Researcher: This site on a Lachnospiraceae phosphoesterase mixes exposed hydrophobic side chains with charges of both signs. A binder has to cover the greasy surface while giving nearby polar groups partners to replace the water they lose.

The target sequence is: MENNAAEQIKVLVVSDSHGRNENLKKAVANMRGSHCRMFHLGDFQCDPDDIYDLAGVPVDMVRGNCDSSLCGVPLSKIVEIGGYRILLTHGHQYAGFDSIGSMSELARANDVSIVMCGHTHIPHVEQRNGVYVVNPGSISRPRQEGHQPSYLVMNIEQGRVDFVPVYLT

The starting minibinder, of 83 residues, is: GIASLLDQLLAVFRENPIDTTVSRAALERATSLFEELEREVAEVGDVSLLSKESQSKLGAVRQLYTDMVERYERQQAAERAAQ

Folding the sequences together gives this model.
Amino acid sequence: MENNAAEQIKVLVVSDSHGRNENLKKAVANMRGSHCRMFHLGDFQCDPDDIYDLAGVPVDMVRGNCDSSLCGVPLSKIVEIGGYRILLTHGHQYAGFDSIGSMSELARANDVSIVMCGHTHIPHVEQRNGVYVVNPGSISRPRQEGHQPSYLVMNIEQGRVDFVPVYLT
Amino acid sequence: GIASLLDQLLAVFRENPIDTTVSRAALERATSLFEELEREVAEVGDVSLLSKESQSKLGAVRQLYTDMVERYERQQAAERAAQ
């Protein structure tokens, strides 16, 4: 039974594909058309149009440290969806890159409740002081123990958000 | 000091959020502060010697400044193309 009185929003969140789109295509297929948007958090290392074409839904994309500044994709972007303001950024900072403190400062400076980052190739979901800091890990080159490629599904329903990490085998 | 420079930069970025237009005056102010910040950080040599609060702010400031410069450059390119 679905609740038609409330919007249900599902977003596929990926990062760090590094020019290899095989697993990204699997992630899109795994969604079976249930998502309305895809976010790519950078280090795509391909023509951005290749990502737009394979996604099948609108894509919000930010550039990582391995992507050309000439590709027309911004370093950071604010997306408003389902009543949330979300900062997308690759997060390749000099100090405190993985620090919740730095991401909390980014959230405060931009009045957002969700910060999504990549770069580390390590999936992470944390909430602190009302701000979510999330990283889908790398769809292509995982660095966490087990080395499983990963992505994240963001669900918004009735004003509540949750994040589901998904690992590919 | 570094802590004061970090707070001044964060105030500039709060007034100039991501995805908004950036005036030349705002960019010049941020650049002046950022150059001084990086000189003082270089004098410290090892960022781990800064307080944890300053380390967190430094990470955010570096990302936000880079974004401000790129936004301004994209604005300038768009203005030239419209002429």

How do they meet?

Modeller: The binder's third helix lies against target residues including L75, E105 and L106, while a binder loop meets the target strand around I78. All structures and binding effects here are computed estimates, and confirming them would take experiments. Each mutant is compared with the working design, the best one so far.

Researcher: What does K52R do in the binder's third helix?

Modeller: It is predicted to be neutral. The lysine has no stable contact with the target, and arginine only grazes target D98. Keeping the positive charge at this fringe position seems to alter little, and K52 stays.

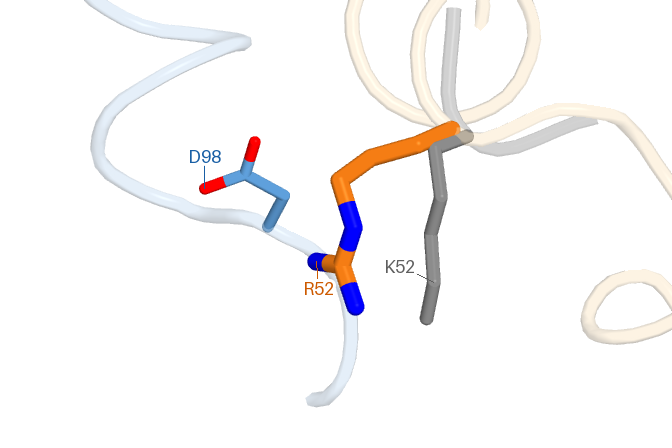
Binder change K52R near target D98, with the old side chain gray, the new one orange and target residues blue. These views use one predicted model apiece and draw its polar contacts as dashes; only those that persist from model to model count as bonds in the text.

Researcher: And E70V, farther along that helix?

Modeller: That mutant ranks far worse. Binder E70 forms a salt bridge with target R63 and rests against target L75. With valine, the binder has no reliable placement. Valine is hydrophobic but cannot pair with arginine, so losing the charge is a plausible cause.

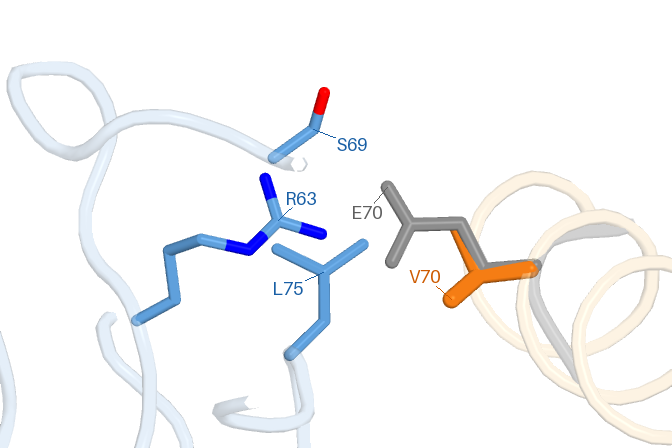
E70V laid onto the earlier design's pose, with target R63, S69 and L75.

Researcher: What about K57N, also in the third helix?

Modeller: By the model, it is much less likely to bind. Binder K57 lies against target E105, whereas the mutant cannot be positioned with confidence. Asparagine is shorter and uncharged, so it probably gives up both reach and a favorable charge near the glutamate.

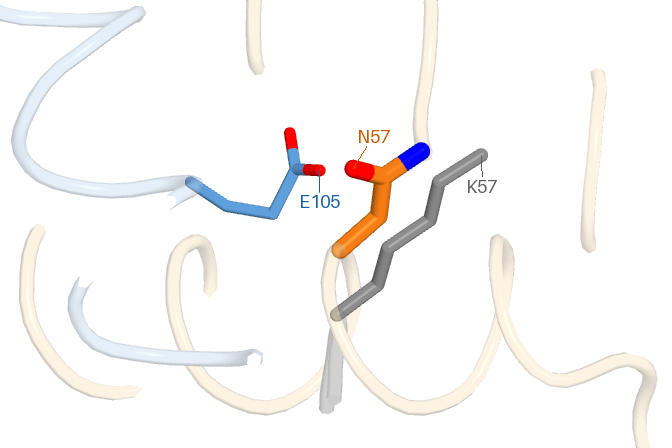
Binder change K57N beside target E105.

Researcher: How does A60W fare, one turn along?

Modeller: It is predicted to be strongly deleterious. Binder A60 sits against target E105 and L106, where two helices meet, and no dependable pose emerges with tryptophan. The likely problem is space, since a large indole could hold apart surfaces that a methyl group lets close.

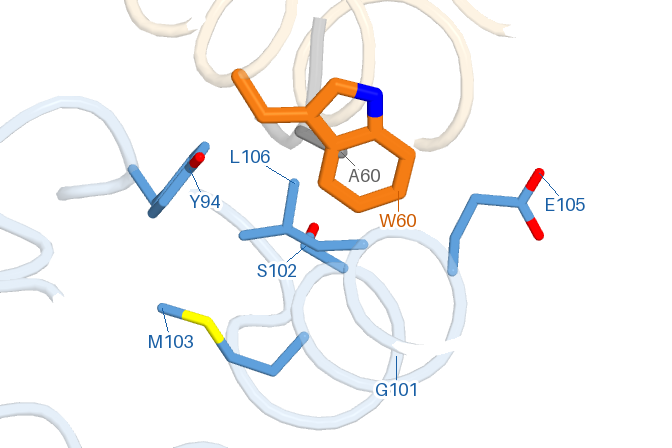
A60W among target Y94, G101, S102, M103, E105 and L106.

Researcher: What happens with E70D?

Modeller: This mutant is predicted to bind more tightly, and it becomes the working design. Aspartate keeps the salt bridge to target R63 and the contact with target L75. Binder R74 now meets target P74, though it also approaches the like-charged target R63, and binder I18 loses a backbone hydrogen bond to target N110. The shorter acid may seat the helix better, but these mixed shifts do not settle the reason.

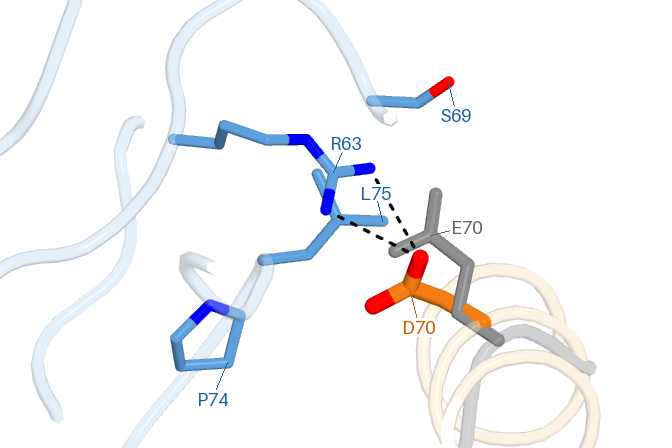
E70D with target R63, S69, P74 and L75.

Researcher: With D70 in place, what does K52R do?

Modeller: It ranks about the same. Neither lysine nor arginine holds a lasting target contact here, which fits the lack of an effect. The working design keeps K52.

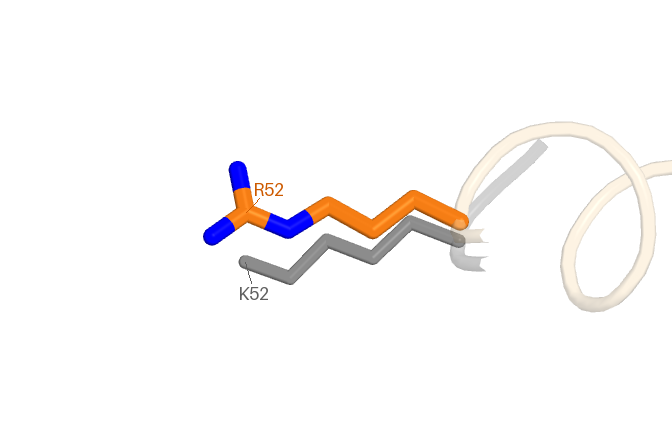
Binder change K52R, with no target residue close enough to be drawn.

Researcher: And D70S?

Modeller: Binding is predicted to be much weaker. Binder D70 pairs with target R63 and touches target L75, but the serine mutant has no trustworthy pose. A hydroxyl can form hydrogen bonds, yet it apparently cannot stand in for the carboxylate.

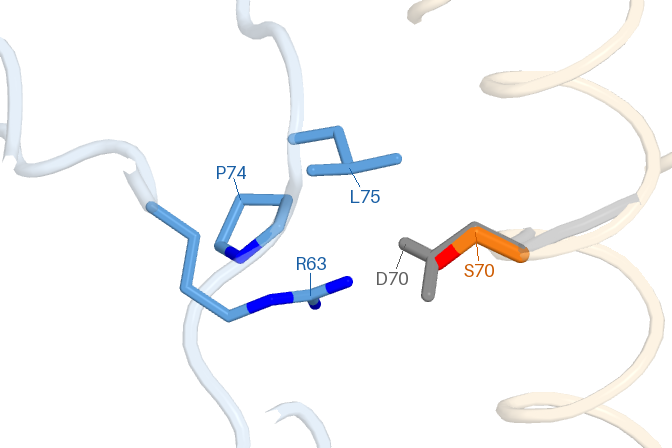
D70S laid onto the earlier design's pose, with target R63, P74 and L75.

Researcher: In the binder's loop, what does I18M do?

Modeller: It ranks worse. Isoleucine nestles against target S76, K77, I78 and N110. Methionine trades target K77 for L87 and restores the backbone hydrogen bond to N110. Next door, binder D19 swaps its hydrogen bond to the target I78 backbone for packing on that residue, gains a salt bridge to target R85 and approaches the like-charged target E80. The contacts give no clear verdict, though a flexible methionine may cost more to hold still than a branched isoleucine.

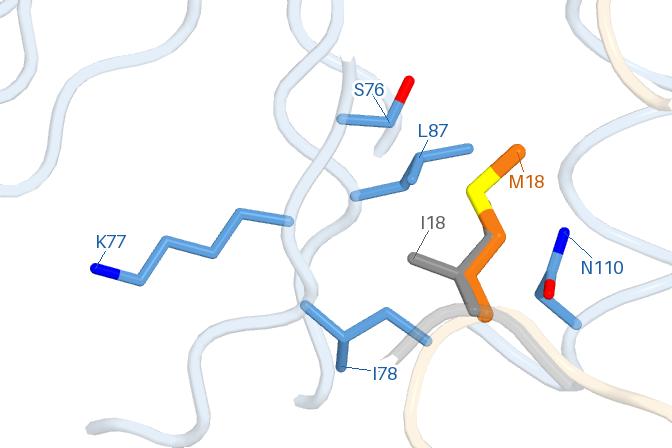
I18M with target S76, K77, I78, L87 and N110.

Researcher: What about its neighbor, with D19Y?

Modeller: The model makes that mutant far less likely to bind. In the working design, binder D19 touches target K77 and hydrogen-bonds to the backbone of target I78. Tyrosine leaves the binder's placement uncertain, perhaps because a bulky ring cannot reproduce a short acid's contact with the strand.

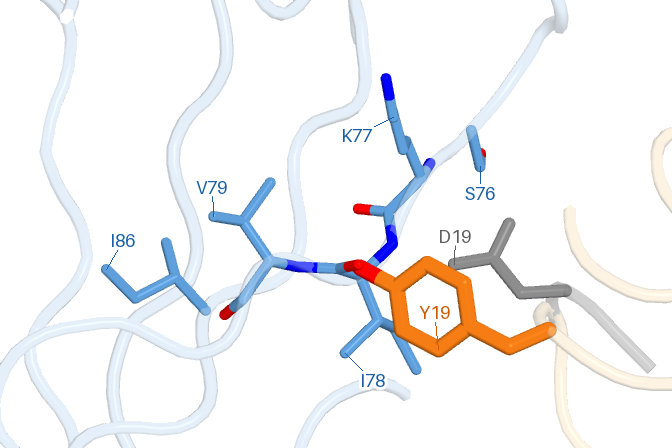
D19Y laid onto the earlier design's pose, with target S76, K77, I78, V79 and I86.

Researcher: Back on the third helix, how does D70H rank?

Modeller: Far worse. The aspartate's contacts with target R63 and L75 give way to a complex with no well-defined arrangement. Histidine is polar, but it offers the arginine no negative charge, a shortcoming it shares with valine and serine.

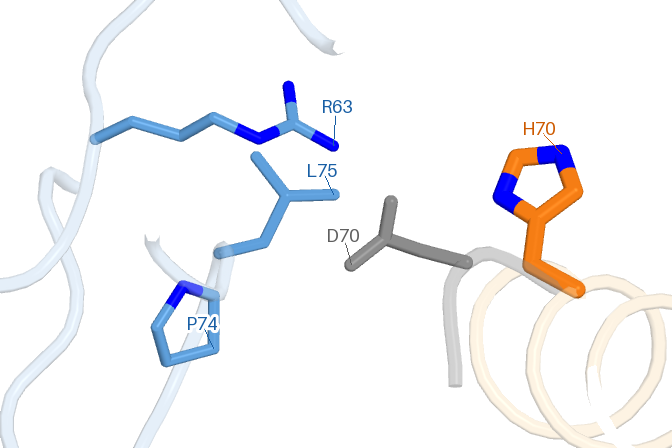
D70H beside target R63, P74 and L75.

Researcher: What comes of Q63A in the same binder helix?

Modeller: The change is predicted to be neutral and is not kept. Binder Q63 hydrogen-bonds to target S76 and T89 and lies against target Q93, Y94 and L106. Alanine retains only the contacts with Q93 and Y94. The glutamine's hydrogen bonds may do little more than repay the cost of shedding water, so a well-connected residue can still be dispensable.

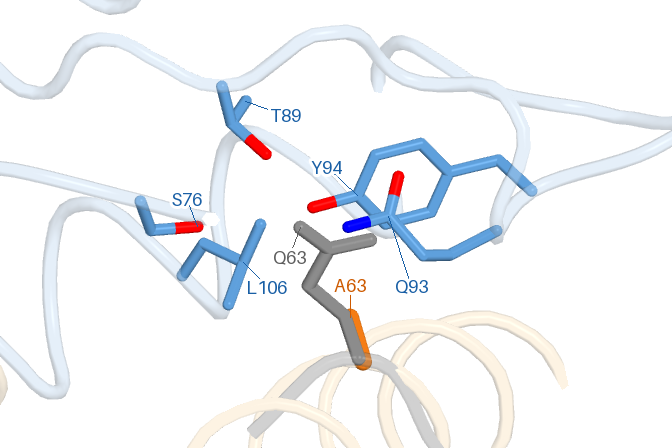
Binder change Q63A with target S76, T89, Q93, Y94 and L106.

Researcher: And R62W, just before it?

Modeller: The ranking is essentially unchanged, so R62 stays. The binder's arginine leans on target F97, while tryptophan leans on target Q93. One contact seems to substitute for the other with no net advantage.

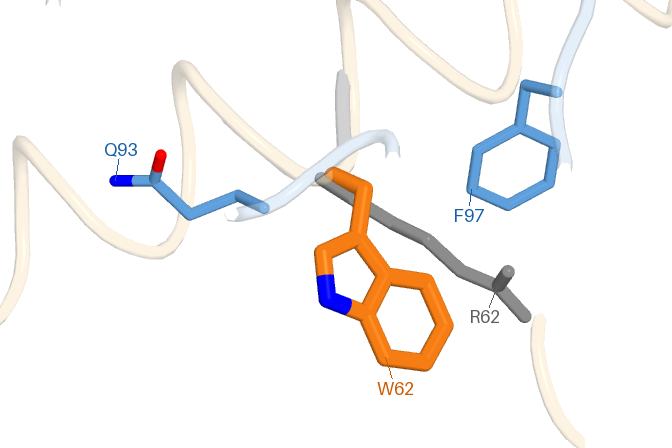
R62W with target Q93 and F97.

Researcher: What does I18H do to the loop?

Modeller: It is predicted to weaken binding greatly. Histidine hydrogen-bonds to target S76 and still meets target I78, but loses isoleucine's contacts with target K77 and N110. Binder D19 also loses its hydrogen bond to the target I78 backbone, while binder D67 gains one to target S76. The new polar contacts apparently cannot make up for isoleucine's hydrophobic fit.

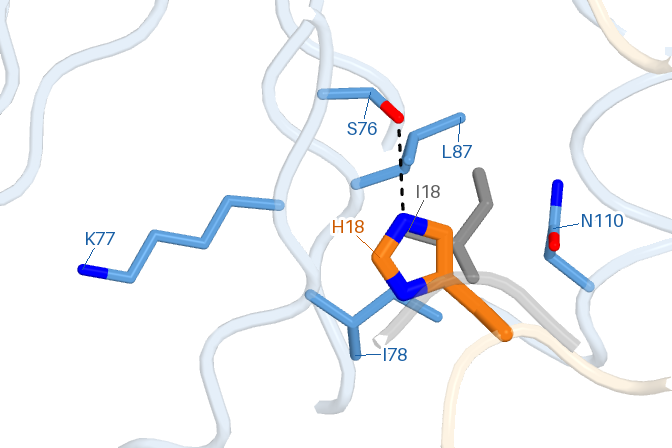
I18H with target S76, K77, I78, L87 and N110.

Researcher: How about P17K in that loop?

Modeller: It is predicted to be beneficial and joins E70D in the working design. Proline only brushes target N110, whereas lysine lies along target N110 and D111 and forms a salt bridge with D111. Binder I18 regains its backbone hydrogen bond to target N110. Binder D19 now rests on target I78, near the like-charged target E80, and loses its hydrogen bond to the I78 backbone. The new charge pair probably helps, and removing proline may also let the loop adjust.

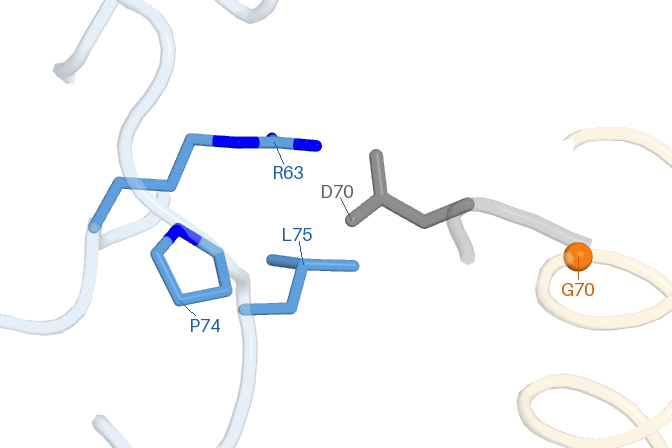
D70H is left aside in this view of D70G.

Researcher: Taking the changes in order, D70G comes before P17K. How does it compare with the earlier working design, carrying E70D alone?

Modeller: It ranks far worse. Where aspartate engages target R63 and L75, glycine has no side chain to offer, and no convincing pose results. Glycine may also loosen the helix, but the missing acid is the common thread. P17K then follows on the D70 background, as described.

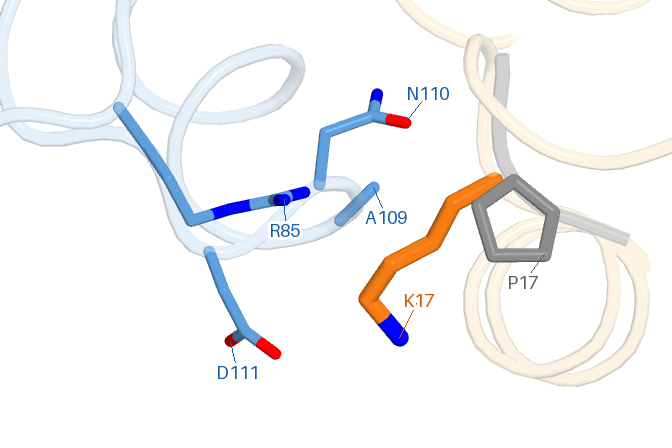
P17K with target R85, A109, N110 and D111.

Researcher: From the design with both K17 and D70, what does K17L do?

Modeller: That mutant is much less likely to bind, by the model. Leucine only skims target A109 and N110, and lysine's packing and salt bridge with target D111 are gone. Binder D19 recovers its hydrogen bond to the target I78 backbone and moves away from target E80, but loses a salt bridge to target R85. This suggests that lysine itself matters, beyond the removal of proline.

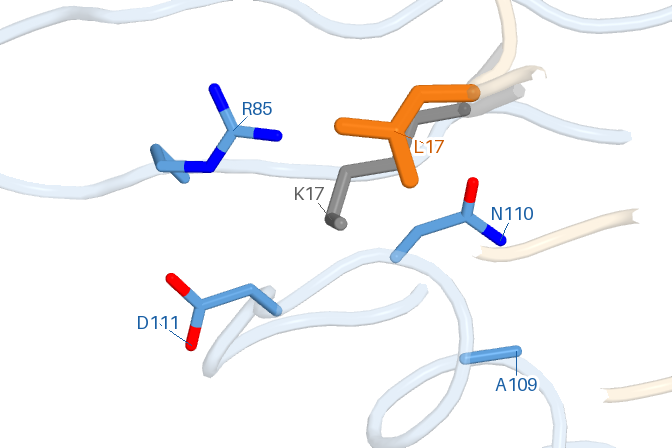
K17L with target R85, A109, N110 and D111.

Researcher: And D19I?

Modeller: It is predicted to be strongly deleterious. Binder D19 now contacts target I78 and pairs with target R85, despite the nearby target E80. With isoleucine, the binder finds no reliable position. As with tyrosine, a larger, uncharged side chain seems a poor replacement for the small acid.

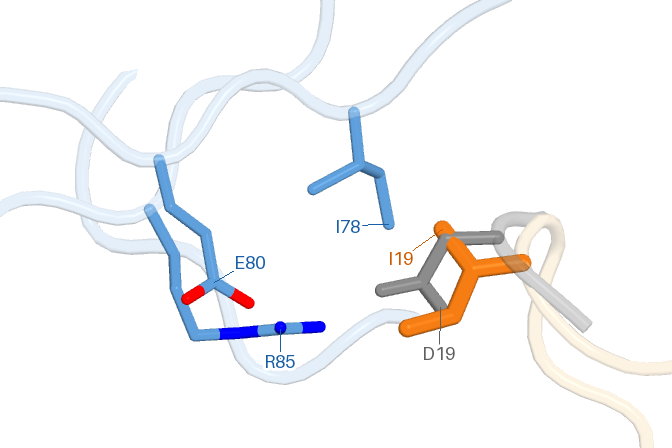
D19I with target I78, E80 and R85.

Researcher: Which design is best overall?

Modeller: The one carrying P17K and E70D. It ranks far better than the start, and its interface is predicted with confidence.

Its sequence is: GIASLLDQLLAVFRENKIDTTVSRAALERATSLFEELEREVAEVGDVSLLSKESQSKLGAVRQLYTDMVDRYERQQAAERAAQ

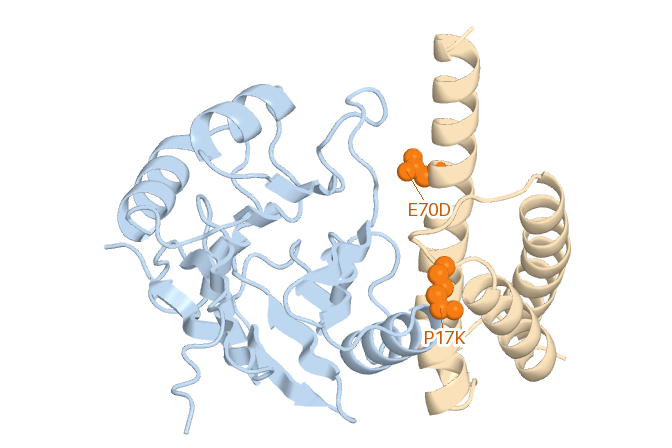
The final complex, with the target pale blue, the binder pale orange and the side chains changed by P17K and E70D as orange spheres.

Researcher: So what does this target want from a binder?

Modeller: In the binder's loop, the predictions favor lysine at 17 to pair with target D111, isoleucine at 18 against the target surface around I78, and aspartate at 19 near target R85. On the third helix, they favor an acid at 70 facing target R63, preferably aspartate, along with a small residue at 60 and lysine at 57 beside target E105. Binder positions 52, 62 and 63 tolerate the changes tried but gain nothing. The predictions argue against removing the charges at 17, 19, 57 or 70, crowding position 60, or replacing I18 with a more flexible or polar side chain.